# Nanobody substitutions against Immunity protein 50

The target was Immunity protein 50 from Actinopolymorpha.

Target sequence: MDESAVLFEGCRPWTEPGASAYEPELLDGRMLHFHEMDLQRIEIEPEQRRLTLWLRWHPDWLPEEIRDSPVARIEPHGARVVDWQEEPVEDLPPGVGREVCGVDFYPPNLLHFQSFNVAFTARVRRVSLAVLPTER

Starting nanobody, numbered sequentially along the chain: QVKLQESGGGLVQPGGSLRLSCASSVPISSFFFMGWYRQAPGKQRELVAGIFSGGRTFYADSVKGRFTISRDDAKNTVFLQMNSLTTEDTAVYYCNARRTVNLRRQSYWGQGTQVTVSS

In silico complex, binder last:
């Protein structure tokens, strides 16, 4: 099967030529840069096969054009985590370890996410991306 | 083989300056993070400064305004400029670099360089 089997909602499909999961394009044409953001939490709902990644721009990097929507949500559906890695957080100051360091899509259906201290790989069937004024 | 080599440590008077270097045997563009940790006797290792591949930097509160991290991709080197040093900065300083290879996180450490701030 080809890369287009995974559905993308709220953004340009990451399988298109020139597209990037790490610097995705919203449907209104705005570009996000996940390296400007911190991971707030990961919600895992195994029975619904859903992940929810809650991200927030670091205050020093929040773009003016998106200041009213400082939260990003990546929501993989039909999701199954196939690998999970954690680094020790000993001696880290508060707020360190959450920096987003990568969001990558590997066809046909692998999503790889990493923050400074946590990384995972999941198989997915659909990915929704939104920017929001608040978490939830 | 990834090798990280620190240099620039030594003995310095309070109020003095030192510049640490961390030379990498591979292009530093391959790392999503490089940083400096320090560990004083009897204390836990702590991250003092870091730089991410996107250009974002981190500084511990205890060193903000005194320390500056920078990178030179052409020299495969990360630097830590340390100004206005105090005895509280005495520690072994370690370079750390992190990357992902085949979807697996890899972390590399130098052997450390001693910084001693003393009259």
């Amino acid at each position: 099967m080809d890369e287009s089997a995974v559905l993308f909602e709220g953004c340009r499909p990451w399988t298109e030529p020139g597209a990037s999961a790490y610097e995705p394009e919203l449907l209104d044409g705005r570009m996000l840069h996940f390296h400007e953001m911190d991971l707030q939490r990961i919600e895992i709902e195994p029975e619904q096969r859903r992940l929810t990644l809650w991200l927030r721009w670091h205050p020093d990097w929040l773009p003016e054009e998106i200041r009213d929507s400082p939260v990003a949500r990546i929501e993989p559906h039909g999701a199954r985590v196939v690998d999970w890695q954690e680094e020790p957080v000993e001696d880290l100051p508060p707020g360190v370890g959450r920096e987003v360091c990568g969001v990558d899509f590997y066809p046909p259906n692998l999503l790889h996410f990493q923050s400074f201290n946590v990384a995972f790989t999941a198989r997915v069937r659909r990915v929704s991306l939104a920017v929001l004024p608040t978490e939830r | 083989q990834v090798k990280l080599q620190e240099s620039g440590g030594g003995l310095v008077q309070p109020g003095g300056s030192l510049r640490l270097s961390c030379a990498s045997s591979v292009p530093i563009s391959s790392f999503f993070f490089m940083g400096w940790y320090r560990q004083a006797p009897g204390k836990q290792r702590e991250l003092v400064a870091g730089i991410f591949s996107g250009g974002r930097t981190f500084y511990a509160d205890s060193v903000k305004g005194r320390f500056t991290i920078s990178r030179d991709d052409a020299k495969n080197t990360v630097f830590l400029q340390m100004n206005s040093l105090t005895t509280e900065d005495t520690a072994v300083y370690y370079c750390n670099a992190r990357r992902t290879v085949n979807l697996r996180r890899q972390s590399y450490w130098g052997q450390g360089t001693q910084v001693t701030v003393s009259s």

All structures and binding effects described here were computed, not measured.

## 1. T100→I

T100→I in the binder was predicted to weaken binding to the target. In CDR3, T100 had donated or accepted a hydrogen bond with target Q114, whereas isoleucine only rested against that residue. Both side chains are β-branched, so the missing hydroxyl was the likely cost. The starting design remained the running best.

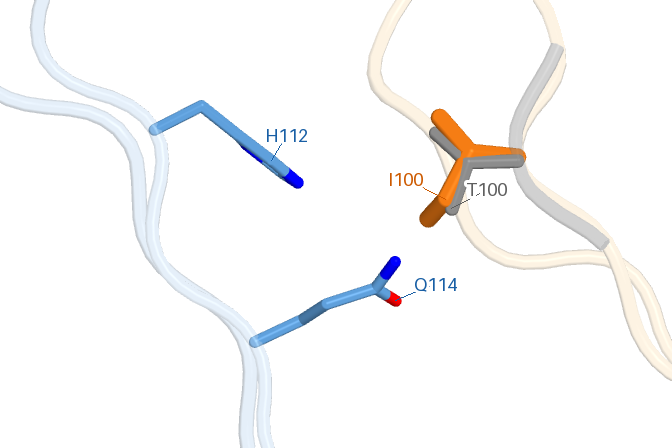
T100→I beside target H112 and Q114, with the old side chain in gray, the new one in orange and target residues in blue. In every panel, a dashed line is a polar contact in that particular model; the description keeps to bonds found in a majority of the models.

## 2. R105→W

The thing to know about R105→W is that it left the predicted interaction about the same. This CDR3 arginine had hydrogen-bonded to target Q114 and the backbone of S115 and F116. Tryptophan gave up those bonds, kept the backbone bond to target Q85, and lay across a wider patch that added E86, E87, N117 and V118. Binder L103 also lost its backbone bond to Q85. The added packing may have roughly offset the lost polar contacts, and the substitution was not carried forward.

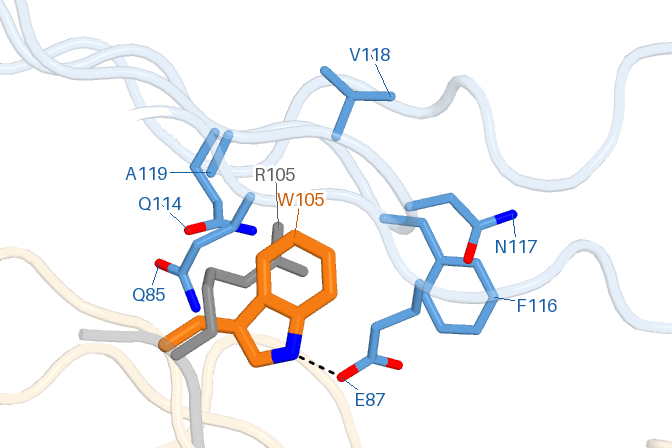
R105→W among target Q85, E87, Q114, F116, N117, V118 and A119.

## 3. F32→P + F52→I

All told, the F32→P + F52→I variant was predicted to bind far more weakly. F32 in CDR1 had packed against target C101 and Q114, and F52 in CDR2 against E99, C101 and F116. The variant could not be placed reliably on the target. Removing both rings around C101 may have hollowed out the interface, and proline may have distorted CDR1, but the two effects could not be separated.

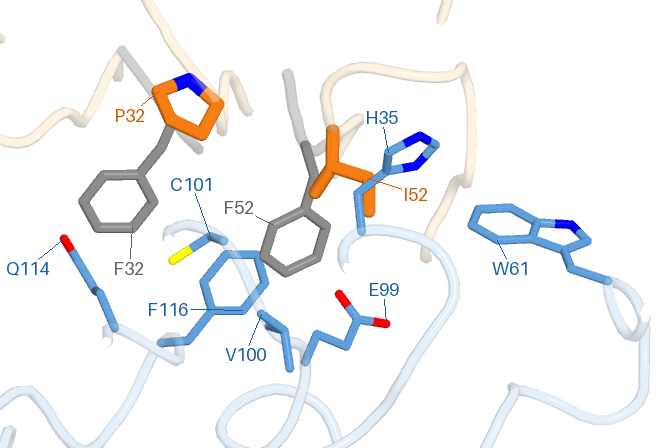
F32→P + F52→I near target E99, C101, Q114 and F116.

## 4. F32→S + R56→K

The computed binding call for F32→S + R56→K was a large loss. R56 in CDR2 had formed a salt bridge with target D38, bonded to the M37 backbone and lain against H58, W61 and E99. No dependable bound structure emerged. Lysine keeps the charge but lacks arginine's flat, multiply hydrogen-bonding tip, while serine is too small to replace the F32 ring against target C101 and Q114. Either change could have been responsible.

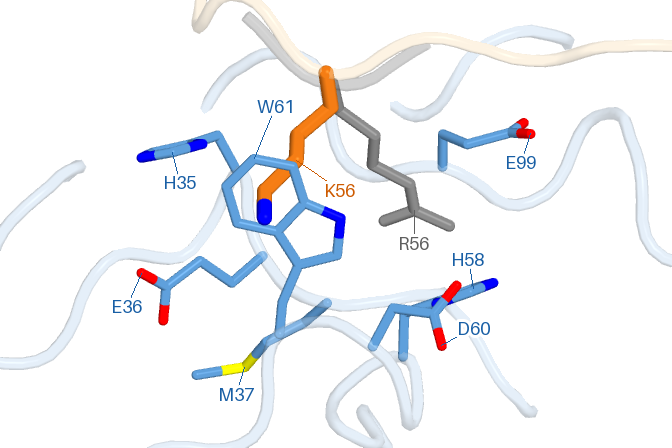
R56→K near target M37, H58, W61 and E99, with the variant laid onto the earlier design's pose.

## 5. F52→E + R98→V

What F52→E + R98→V did to predicted binding was weaken it sharply. Both F52 and the CDR3 residue R98 had leaned on target F116, and the variant's position on the target was uncertain. Glutamate would bring a negative charge near target E99, and valine might fall short of F116, though neither substitution was tested alone.

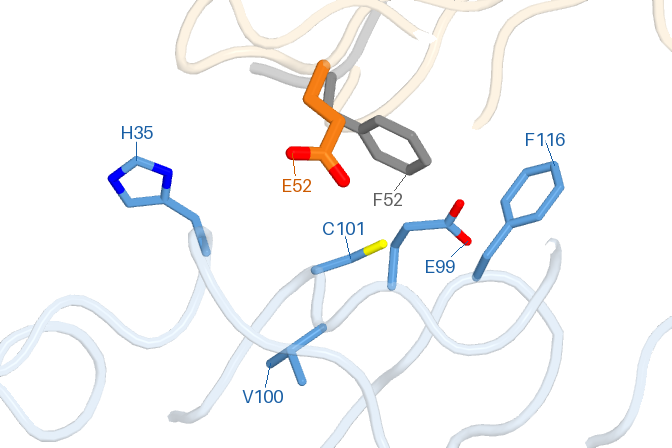
F52→E near target E99, C101 and F116, with the variant superimposed on the earlier design's pose.

## 6. R56→K + R104→M

After R56→K + R104→M, the binder was expected to bind much more loosely. R104 in CDR3 had paired with target D83 and packed against Q85, so this variant altered two salt-bridging arginines at once. It yielded no trustworthy complex. Methionine cannot supply a charge, and a second large loss involving R56→K cast suspicion on the lysine without isolating it.

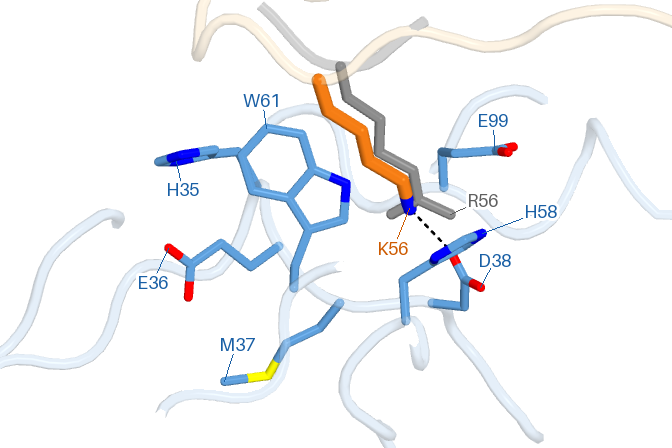
R56→K beside target M37, D38, H58, W61 and E99.

## 7. F33→L

F33→L in the binder greatly weakened modelled binding to the target. F33 in CDR1 had sat against target F116, and with leucine there the binder had no well-defined placement. Leucine is also hydrophobic, so the size of the loss suggested that the reach or flat face of the ring mattered.

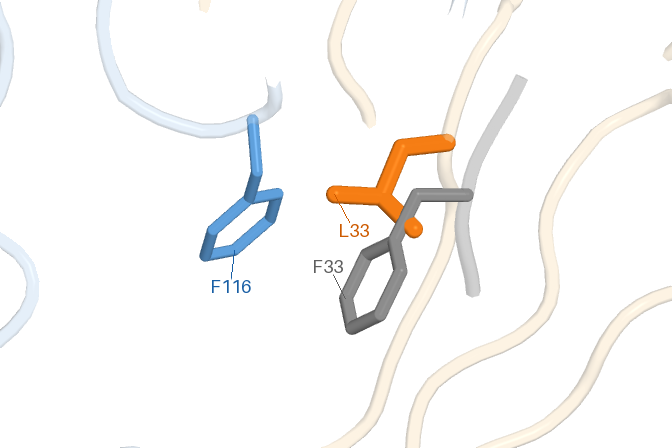
F33→L next to target F116.

## 8. F52→Y

The point about F52→Y is that it weakened the predicted interaction. Tyrosine preserved the packing against target E99, C101 and F116 and added a hydrogen bond to E99, so the contacts did not explain the loss. One possibility was that accommodating the hydroxyl and stripping away its water cost more than the bond returned. The starting design was still the running best.

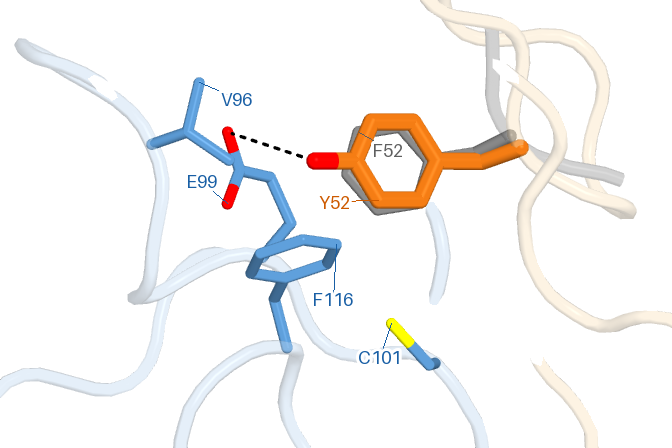
F52→Y among target V96, E99, C101 and F116.

## 9. L103→E + R104→N

Overall, the L103→E + R104→N variant bound far more weakly in the prediction. L103 in CDR3 had nestled against target Y106 and H112, with its backbone bonded to Q85. The new contacts could not be modelled with confidence. Glutamate would put a charge on that aromatic patch, and asparagine could not keep the salt bridge to target D83, so either or both may have contributed.

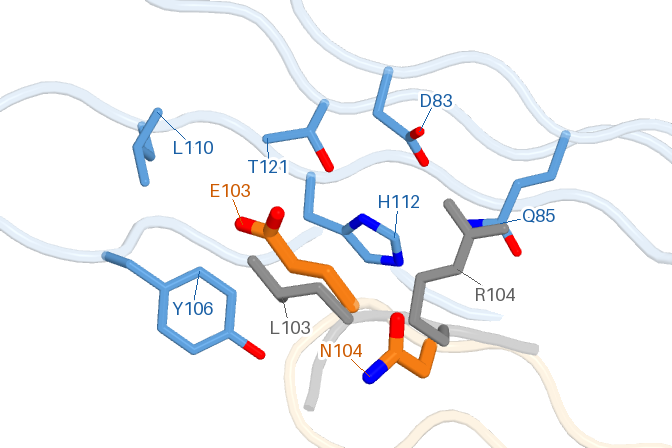
L103→E + R104→N near target D83, Q85, Y106 and H112, with the variant laid onto the earlier design's pose.

## 10. G54→R

The predicted binding call for G54→R was a gain. This CDR2 glycine had only grazed target H35. Arginine packed against both H35 and Y22 and formed a salt bridge with E23. A long side chain probably helped by reaching surface that glycine left unused, although the contributions of packing and charge were not separated. The variant became the running best.

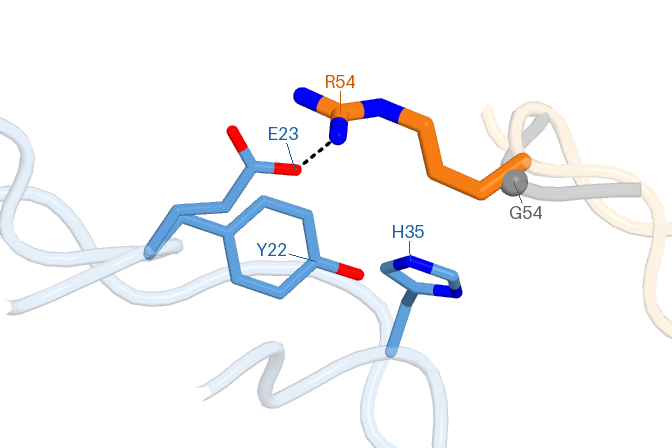
G54→R beside target Y22, E23 and H35.

## 11. F52→Y

What F52→Y did to computed binding, now alongside R54, was weaken it severely. Phenylalanine had still been seated against target E99, C101 and F116, but the tyrosine variant found no reliable arrangement on the target. Losses in two backgrounds suggested that this site tolerated the added hydroxyl poorly. The contacts did not show why the second loss was larger.

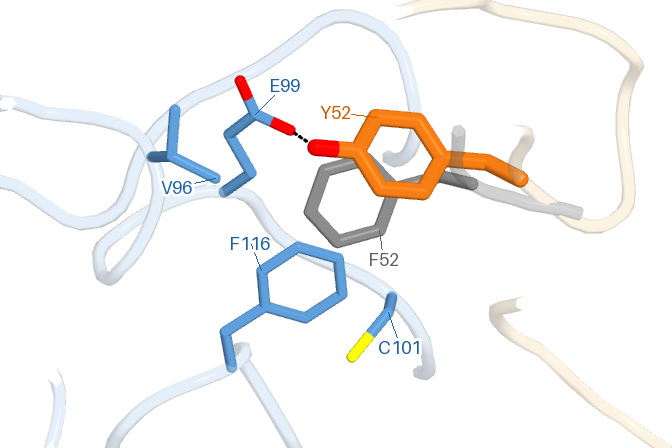
F52→Y near target V96, E99, C101 and F116.

## 12. L103→G

After L103→G, the binder was predicted to hold the target much more loosely. Glycine kept the backbone bond to target Q85 but lost the packing against Y106 and H112. Elsewhere, binder R45 lost a salt bridge to target D91, while binder R98 gained one to E87 and binder R105 picked up contacts with Q85 and the V118 backbone. Those additions did not compensate. The likely costs were the uncovered aromatic patch and a more flexible CDR3.

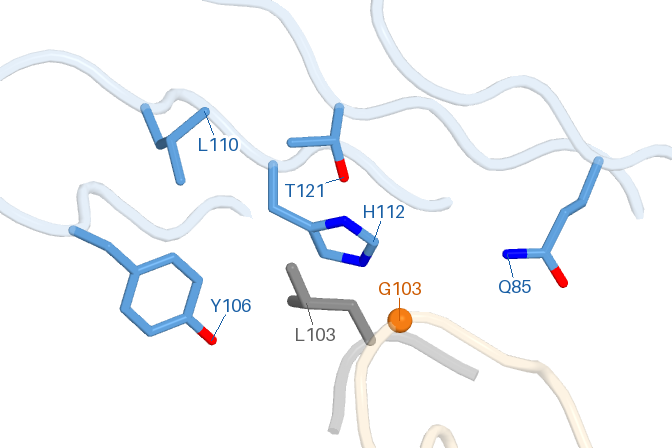
L103→G beside target Q85, Y106, L110, H112 and T121.

## 13. R54→K + R105→M

R54→K + R105→M in the binder strengthened predicted binding to the target. Lysine still touched target H35 but no longer engaged Y22 or E23. Methionine kept the backbone bond to target Q85 and packed against Q114, giving up the A119 contact and the bonds to the S115 and F116 backbone.

Meanwhile, binder R98 gained a salt bridge with target E87 and a hydrogen bond to the F116 backbone. Binder R45 and L47 lost their contacts with target D91 and L92, respectively, and binder L103 lost its backbone bond to Q85. Removing R105 may have let R98 take over nearby polar partners, but neither substitution could be credited alone. The salt bridge to E23 was evidently dispensable in this combination. Both substitutions were carried into the new running best.

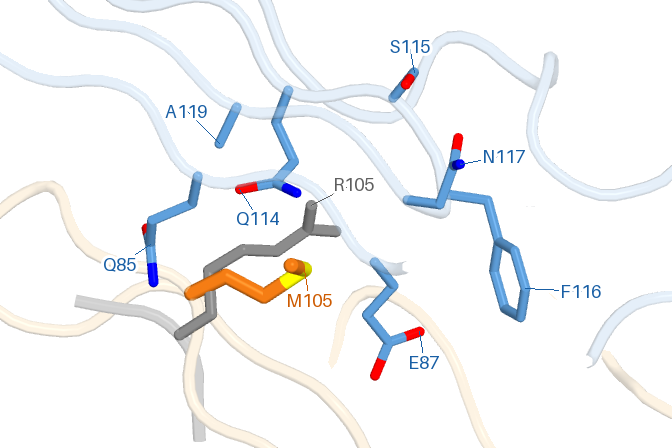
R105→M among target Q85, E87, Q114, S115, F116 and A119.

## 14. R56→S

The thing to note about R56→S is that it greatly weakened the modelled interaction. In the running best, R56 had bridged to target D38, bonded to the H35 backbone and packed against H58, W61 and E99. Serine managed only a contact with W61 and a hydrogen bond to E99. This single substitution suggested that the site depended on arginine's combination of reach, charge and hydrogen bonding, in keeping with the earlier lysine variants.

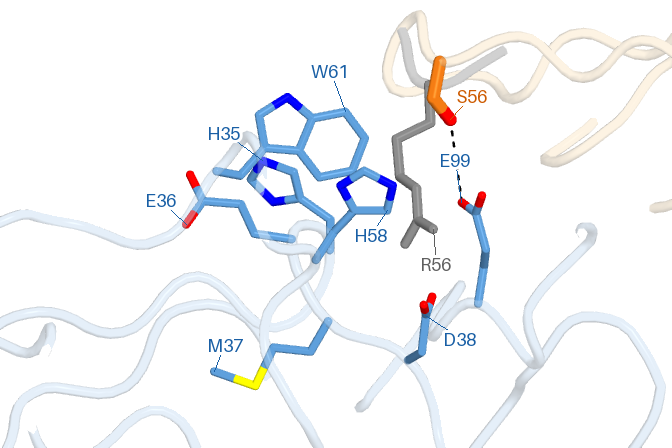
R56→S near target H35, D38, H58, W61 and E99.

## 15. F52→R + K54→N

All told, the F52→R + K54→N variant was expected to bind far more weakly. F52 had covered target E99, C101 and F116, and K54 had reached H35, but the variant's binding geometry was unresolved. Arginine may have fitted poorly against C101 and F116 despite the nearby acid, and asparagine may have been too short for H35. The running best was unchanged.

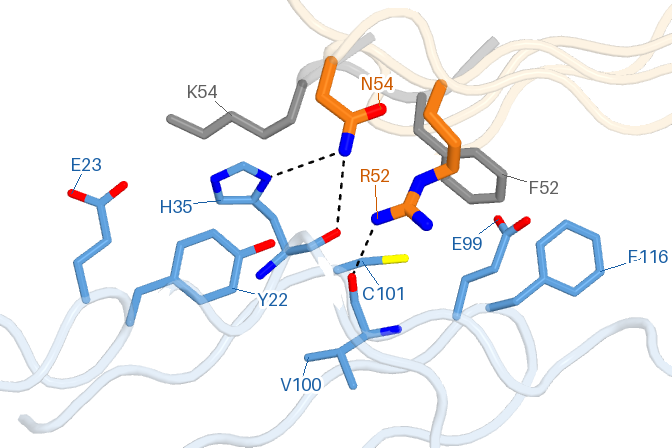
F52→R + K54→N near target Y22, E23, H35, E99, C101 and F116.

## Final design

The best design overall was variant 13, which differed from the start by G54→K + R105→M. It was predicted to bind far better than the starting nanobody, with moderate confidence in the modelled interface.

Final sequence: QVKLQESGGGLVQPGGSLRLSCASSVPISSFFFMGWYRQAPGKQRELVAGIFSKGRTFYADSVKGRFTISRDDAKNTVFLQMNSLTTEDTAVYYCNARRTVNLRMQSYWGQGTQVTVSS

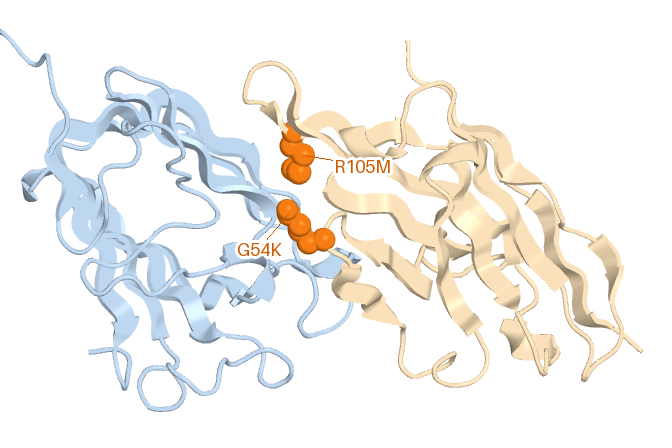
The whole final complex, with the target in pale blue, the binder in pale orange and the side chains that differ from the start as orange spheres.

## What the target wanted from a binder

The predictions favored an aromatic center, with binder F33 and F52 against target F116 and F52 also covering C101. Binder F32 packed beside them, although it was only ever changed in pairs. Around this center, they favored binder R56 facing target D38, a hydroxyl at binder position 100 for target Q114, and a hydrophobic side chain at binder position 103 against target Y106 and H112. Binder R104 paired with target D83 but was never tested alone, and binder L47 and F58, both against target P93 and V96, were never varied.

The room for predicted improvement lay in a long, positively charged side chain at binder position 54, near target H35, and the best combination was K54 with M105, in which binder R98 paired with target E87. The predictions argued against shrinking binder R56 or L103, and against even the conservative-looking F33→L, F52→Y and T100→I. An extra hydrogen bond or a wider contact patch did not by itself mean better predicted binding.